Target, the ribonuclease VapC from Gammaproteobacteria: MRFLLDTNAVIAMHKHQGFRTKLQQHHVADIAISVITQYELYYGAFNGSSQHLSANLLRIESIPFTTLTFTPEDAKRAAIVRAATKNQPIGSYDILIAAQALERDLILVTHNTREFMRVPKLRLEDWL

Starting design, an 88-residue minibinder: MSEEERREVYQVITQIRIAVFERNLDKVYSDDDDDVVPEAIEYALKKAKNPRARRILIRQLRRARSGGASPATVFLALKKELKRLARQ

Predicted starting complex, target first:
Amino acid sequence: MRFLLDTNAVIAMHKHQGFRTKLQQHHVADIAISVITQYELYYGAFNGSSQHLSANLLRIESIPFTTLTFTPEDAKRAAIVRAATKNQPIGSYDILIAAQALERDLILVTHNTREFMRVPKLRLEDWL
Amino acid sequence: MSEEERREVYQVITQIRIAVFERNLDKVYSDDDDDVVPEAIEYALKKAKNPRARRILIRQLRRARSGGASPATVFLALKKELKRLARQ
């Protein structure tokens, strides 16, 4: 397992052929998503149009990547990240995902490199 | 059920998830929006060995093809039933 996709990266894989091409260069086992991303995707499906709910749930439920739980060690790491970025805060959910990447030595795949580059020692790639 | 049999049932779930996921990524090249779930089940039936898993797959395939449930409903029910089987 090498890569953690942020929420926007998961959305991009359905919208952008260039992202899909990059994604398909890696094995499914090399890619993870956060349980935080899973929550955000479900929220989007239930908060959106009821006409699209079935299709959106099918897309979410079919994602074959490992879903990372949020552990007590991730919570401690997230607190360290938040303290280290207090002068230029990053989003609350982004902190949690960054912590999961750091604890597992994963490369975070994100288009929001300006924000995440503030996190010390976090490795980043942008596949857009 | 044995650990090997349990692993095989979870592999059926994984195969169906991957088949549906790949079709959802490649939608521009596939216009079978409503048929992805039954096609994934048919493919899984070619490989599934466990008789109880096969009965679940056949029942859910009939539901999907009869139009009595949405593709998402069939997929969610299939996942739940196969997971329950694997835990017995």

The site covers helical target residues Met13, His14, Arg20, Leu23, Gln24 and much of Ser54 to Ser62, plus the loop Ile63, Pro64, Phe65. The binder meets it mainly with helices 1 and 4. Nothing here was made or tested, so structures and binding effects alike are predictions. Each round applies binder mutations to the best design so far and is judged against it.

The first round pairs Asn24Glu with Leu25Phe in helix 1. Asn24 rests on target Arg59, while Leu25 touches target Met13, His14 and Arg20, with a backbone hydrogen bond to the last. The pair is predicted to weaken binding and is dropped. No reliable pose emerges. Phenylalanine may be too bulky here, though either mutation could be responsible.

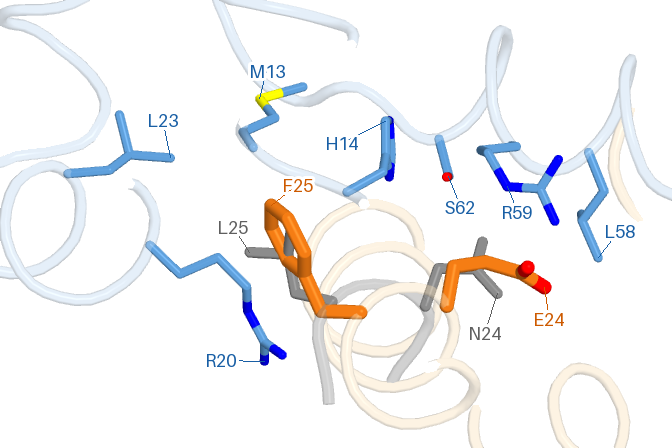
Leu25Phe and Asn24Glu near target Met13, His14, Arg20 and Arg59, with old side chains gray, new ones orange and target residues blue. These views use one predicted model apiece and draw its polar contacts as dashes; the text goes by what most predictions agree on, which may be fewer bonds.

Next come Arg17Lys and Ser70Asp. Arg17 hydrogen-bonds to the backbone of target Ile63, and Ser70, in a loop, grazes target Ser54. The result is a better predicted binder, and both are kept. Lys17 lies against target Ser62, and Asp70 hydrogen-bonds to Ser54. A carboxylate is a good partner for a serine hydroxyl, which may explain the gain.

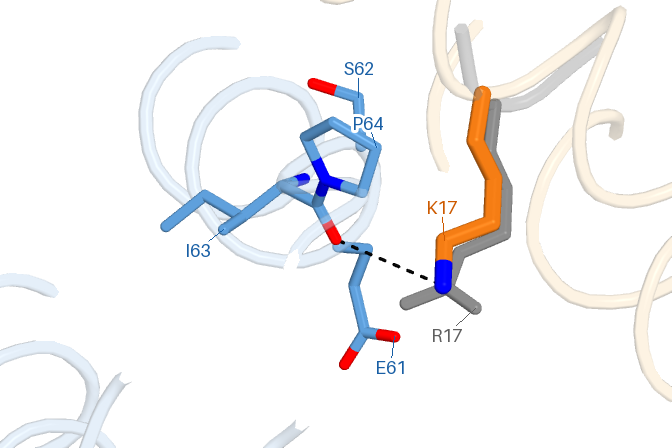
Arg17Lys beside target Ser62, Ile63 and Pro64.

Phe21His and Phe75Asp follow. Phe21 sits against target Met13 and Ser62 through Phe65, while Phe75, in helix 4, covers target Leu58, Glu61 and Ser62. This is computed to be very unfavorable, yields no dependable pose and is discarded. Two large nonpolar surfaces turn polar at once, and Asp75 would probably repel Glu61.

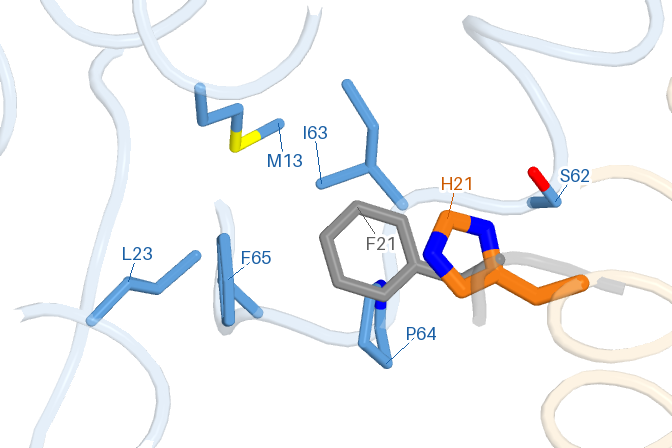
Phe21His, overlaid on the earlier pose, with target Met13, Pro64 and Phe65.

Leu25Asn with Phe75Leu revisits the positions facing target Met13, His14 and Arg20, and target Leu58, Glu61 and Ser62, respectively. Predicted binding is essentially unchanged, so neither is adopted. Asn25 hydrogen-bonds to His14 and still touches Arg20, and Leu75 keeps phenylalanine's partners. Position 75 apparently can do without an aromatic ring.

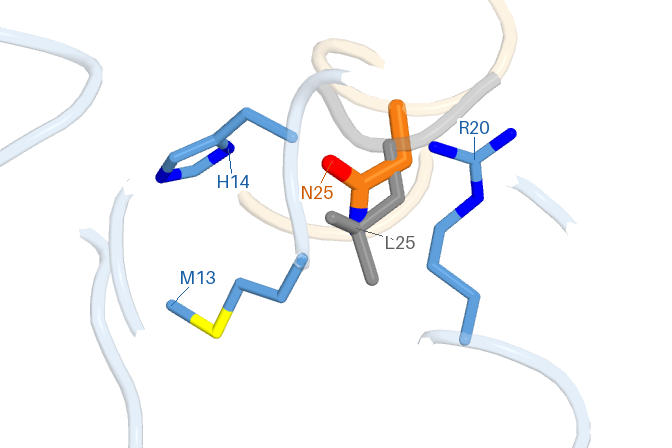
Leu25Asn with target Met13, His14 and Arg20.

The next round combines Lys17Glu, Val20Glu and Lys27Leu. Lys17 touches target Ser62, Val20 touches target Leu58 and Ser62, and Lys27 has no stable partner. These are predicted to weaken binding greatly, and are dropped. The model finds no convincing pose. Plausibly, negative charge fits badly against Leu58 and near target Glu61.

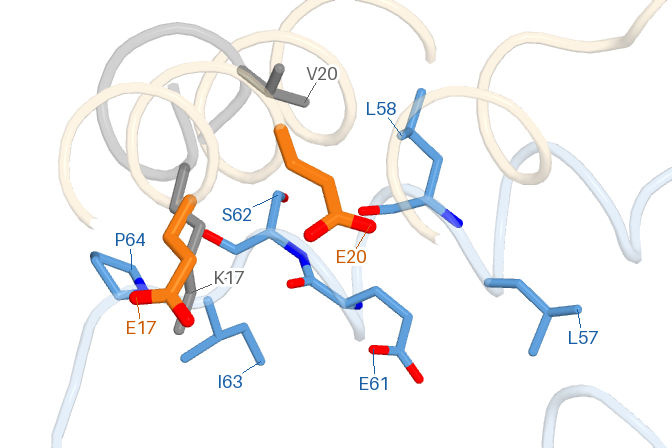
Lys17Glu and Val20Glu, overlaid on the earlier pose, near target Leu58, Glu61 and Ser62.

Then come Thr14Gln and Leu25Thr. Thr14 makes no lasting contact, and Leu25 still faces target Met13, His14 and Arg20. The pair is computed to be favorable and carries forward. Gln14 hydrogen-bonds to the backbone of target Pro64, presumably thanks to its longer reach. Thr25 keeps the packing and backbone bond with Arg20, while binder Phe21 trades target Ser62 and Ile63 for Leu23.

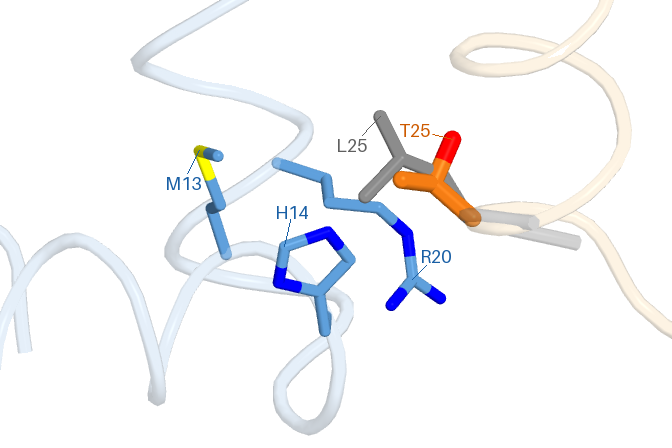
Leu25Thr with target Met13, His14 and Arg20.

Lys27Gln alone changes a loop residue with no regular target contact. Predicted binding stays about level, and Lys27 remains. Gln27 only brushes target Gln17. Binder Tyr29 gains a hydrogen bond to target Arg59 and Phe21 loses target Leu23, changes that may offset each other.

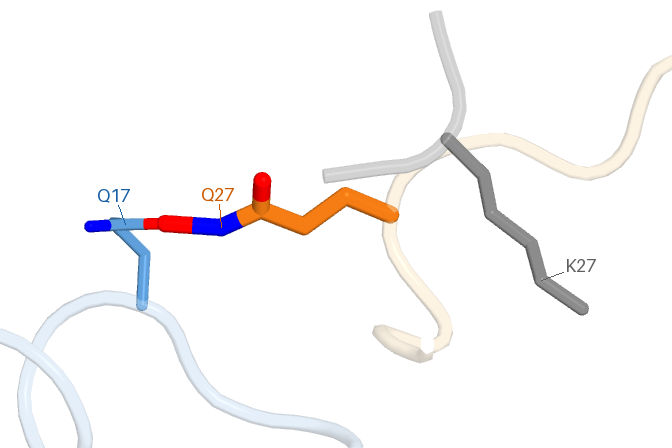
Lys27Gln near target Gln17, with the old binder overlaid on the new pose.

Asp26Leu and Ser30Gly also replace residues without steady partners. Together they are predicted to strengthen binding, and both stay. Leu26, in helix 1, packs against target Arg20 and Gln24, and binder Thr25 shifts from Arg20 to target Met13. Gly30 stays clear of the target, so the likelier contributor is leucine covering the carbon stems of those long polar side chains.

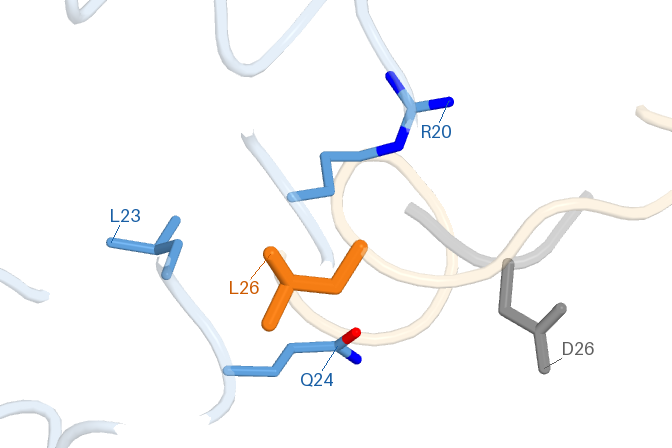
Asp26Leu near target Arg20, Leu23 and Gln24, with the old binder overlaid on the new pose.

Next are Ile18Leu and Phe21Pro. Ile18 leans on target Pro64, and Phe21 on target Met13, Pro64 and Phe65. This is a far poorer predicted binder, with no trustworthy pose, and is set aside. Proline is the main suspect, since it removes the aromatic ring and tends to disrupt helices.

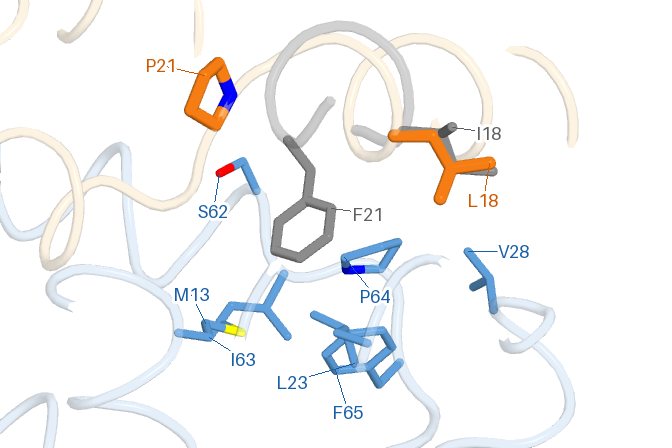
Phe21Pro and Ile18Leu, overlaid on the earlier pose, with target Met13, Pro64 and Phe65.

Glu39Ala, on its own, alters a helix 2 residue that makes no consistent target contact. It is computed to be favorable and joins the best design so far. Ala39 has no partner either, so the contacts do not explain the gain.

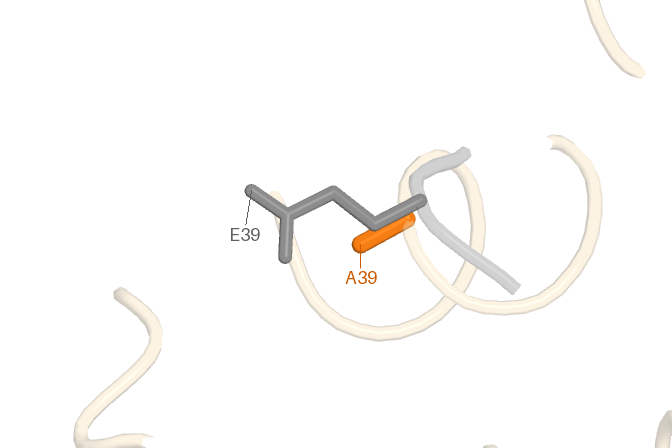
Glu39Ala, with no target residue close enough to draw.

The following round brings Ile18Tyr, Phe21Met and Leu26Gln. On the target, Ile18 touches Pro64, Phe21 touches Met13, Leu23, Pro64 and Phe65, and Leu26 touches Arg20 and Gln24. Predicted binding weakens sharply, and none is kept. The pose shifts: Tyr18 adds target Val28, but Met21 holds only Met13 and Pro64, and Gln26 loses its partners. The loss of nonpolar packing probably outweighs the addition.

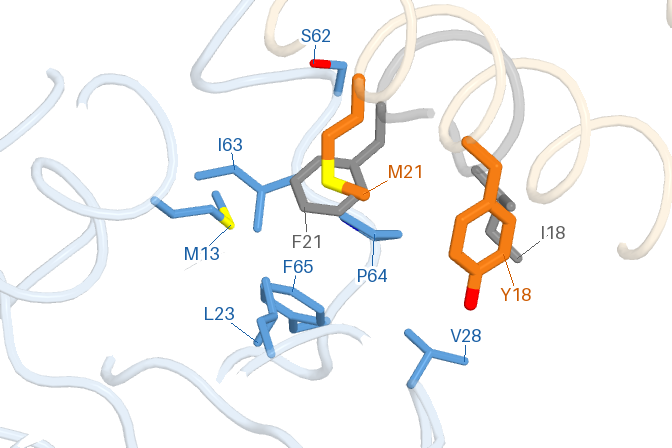
Phe21Met and Ile18Tyr with target Met13, Val28, Pro64 and Phe65.

Phe21Ser is then paired with Ala72Val. Phe21 occupies that same nonpolar patch, and Ala72 sits on target Ser54. The variant is computed to be strongly unfavorable and is rejected. Val72 adds target Leu57, but Ser21 merely skims target Ser62 and Pro64. Serine is likely too small and polar to cover the patch.

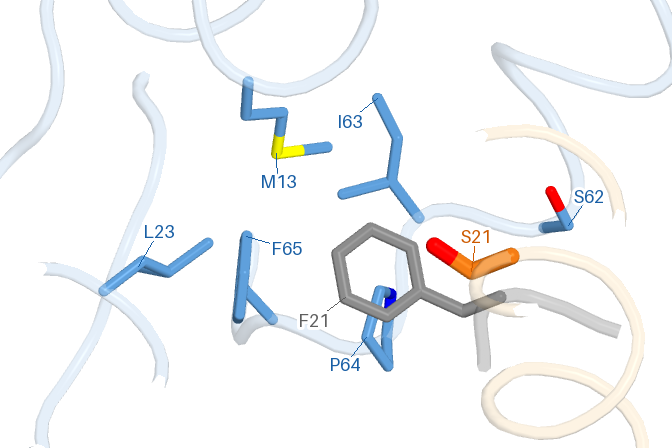
Phe21Ser with target Met13, Leu23, Ser62, Pro64 and Phe65.

Lys17Tyr and Ala72Asp come next. Lys17 by now packs on target Ser62 and Pro64 and hydrogen-bonds to the Ile63 backbone, while Ala72 touches target Ser54. They give a much poorer predicted binder and are dropped. No pose is reliable. A rigid ring may not fit where lysine bends, or aspartate may suit the close packing at 72 poorly.

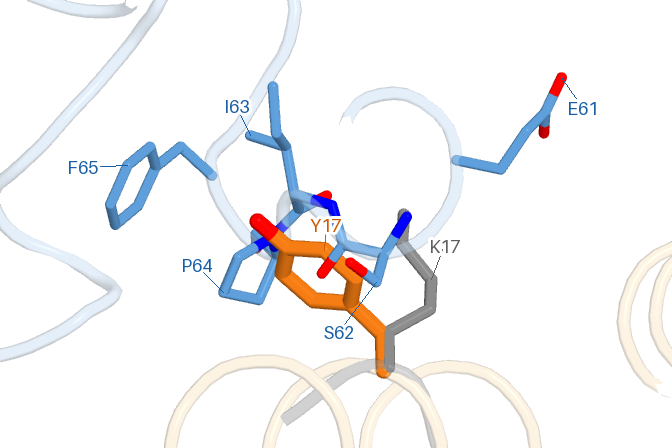
Lys17Tyr, overlaid on the earlier pose, beside target Ser62, Ile63 and Pro64.

Another round combines Gln14Met, Phe21Val and Val37Gly. Gln14 bonds to the backbone of target Pro64, Phe21 covers its usual patch, and Val37, in helix 2, touches target Leu58. The set is predicted to weaken binding severely and is discarded. No credible pose results, perhaps because methionine cannot donate glutamine's hydrogen bond and the other two mutations strip away packing surface.

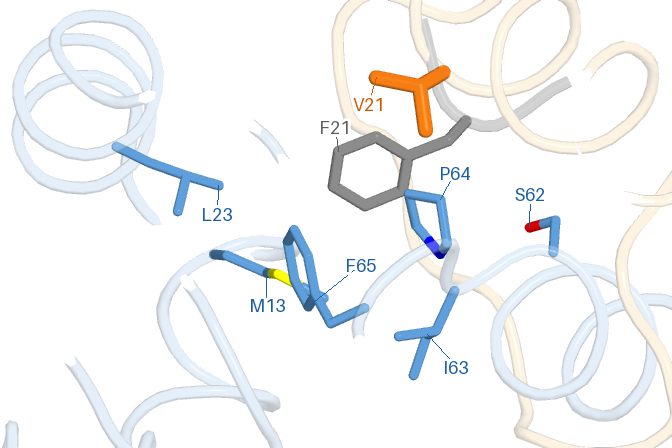
Phe21Val, overlaid on the earlier pose, with target Met13, Leu23, Pro64 and Phe65.

Gly68Arg, Thr73Asp and Lys79Ile follow. Gly68 has no steady partner, Thr73 grazes target Ser54, and Lys79 forms a salt bridge with target Glu61 and a hydrogen bond to its backbone. The trio is computed to be favorable and is kept. Asp73 hydrogen-bonds to Ser54, which binder Leu76 now also touches. Arg68 makes no stable contact, Ile79 only brushes Glu61, and binder Lys17 loses its bond to target Ile63. The gains at Ser54 may outweigh these losses.

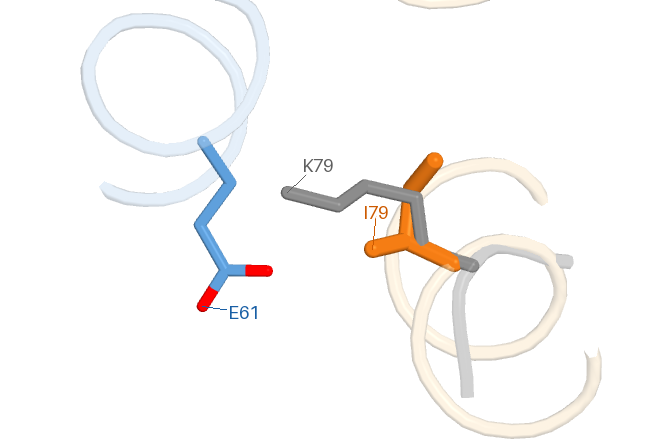
Lys79Ile beside target Glu61.

Then come Phe21Met, Asn24Ser and Phe75Ile. Phe21 contacts target Met13, Leu23, Pro64 and Phe65, Asn24 skims target Leu58 and Arg59, and Phe75 spans target Leu58, Glu61 and Ser62. This is a far poorer predicted binder and is not kept. Met21 misses Leu23, Ser24 has no lasting partner, Ile75 retains only Leu58, and binder Leu26 loses target Arg20 and Gln24. Thinner packing on both helices is the likely cause.

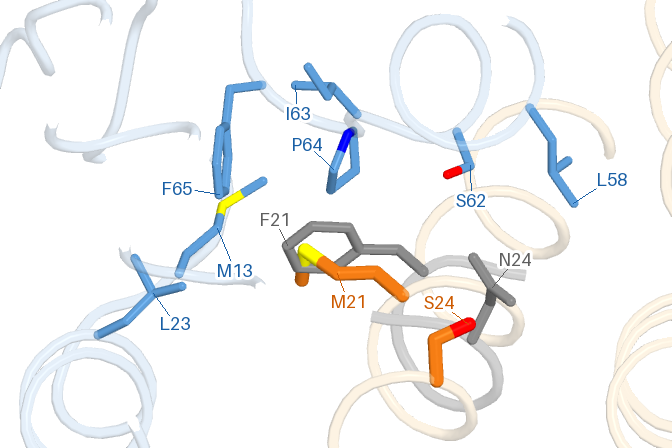
Phe21Met and Asn24Ser with target Met13, Leu23, Leu58, Pro64 and Phe65.

The best design overall carries Thr14Gln, Arg17Lys, Leu25Thr, Asp26Leu, Ser30Gly, Glu39Ala, Gly68Arg, Ser70Asp, Thr73Asp and Lys79Ile. It is a far better predicted binder than the start, with a confidently modelled interface.

Its sequence: MSEEERREVYQVIQQIKIAVFERNTLKVYGDDDDDVVPAAIEYALKKAKNPRARRILIRQLRRARSGRADPADVFLALIKELKRLARQ

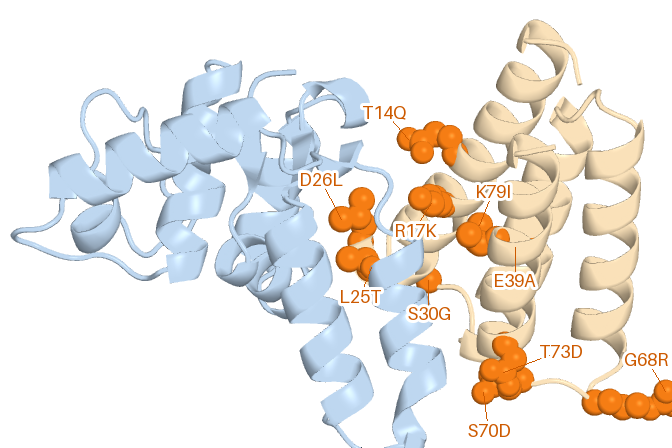
The final complex, with the target pale blue, the binder pale orange and side chains that differ from the start as orange spheres.

Against this target, the predictions favor phenylalanine at binder position 21, over target Met13, Leu23, Pro64 and Phe65. Every variant replacing it fares far worse, although always alongside other mutations. They also favor nonpolar cover for target Leu58 from Val20, Ala72 and phenylalanine or possibly leucine at 75, with Ile18 on target Pro64 and Leu76 on target Leu57.

Around that core, the favored design has glutamine at 14 bonding to the target's Pro64 backbone, a flexible lysine at 17, a compact threonine at 25, leucine at 26 against target Arg20 and Gln24, and aspartate at 73 bonding to target Ser54. The salt bridge to target Glu61 appears dispensable. With the caveat that most mutations come in groups, the predictions argue against acidic residues at 17, 20, 72 or 75, bulky rings at 17 or 25, and anything smaller, more polar or helix-breaking at 21.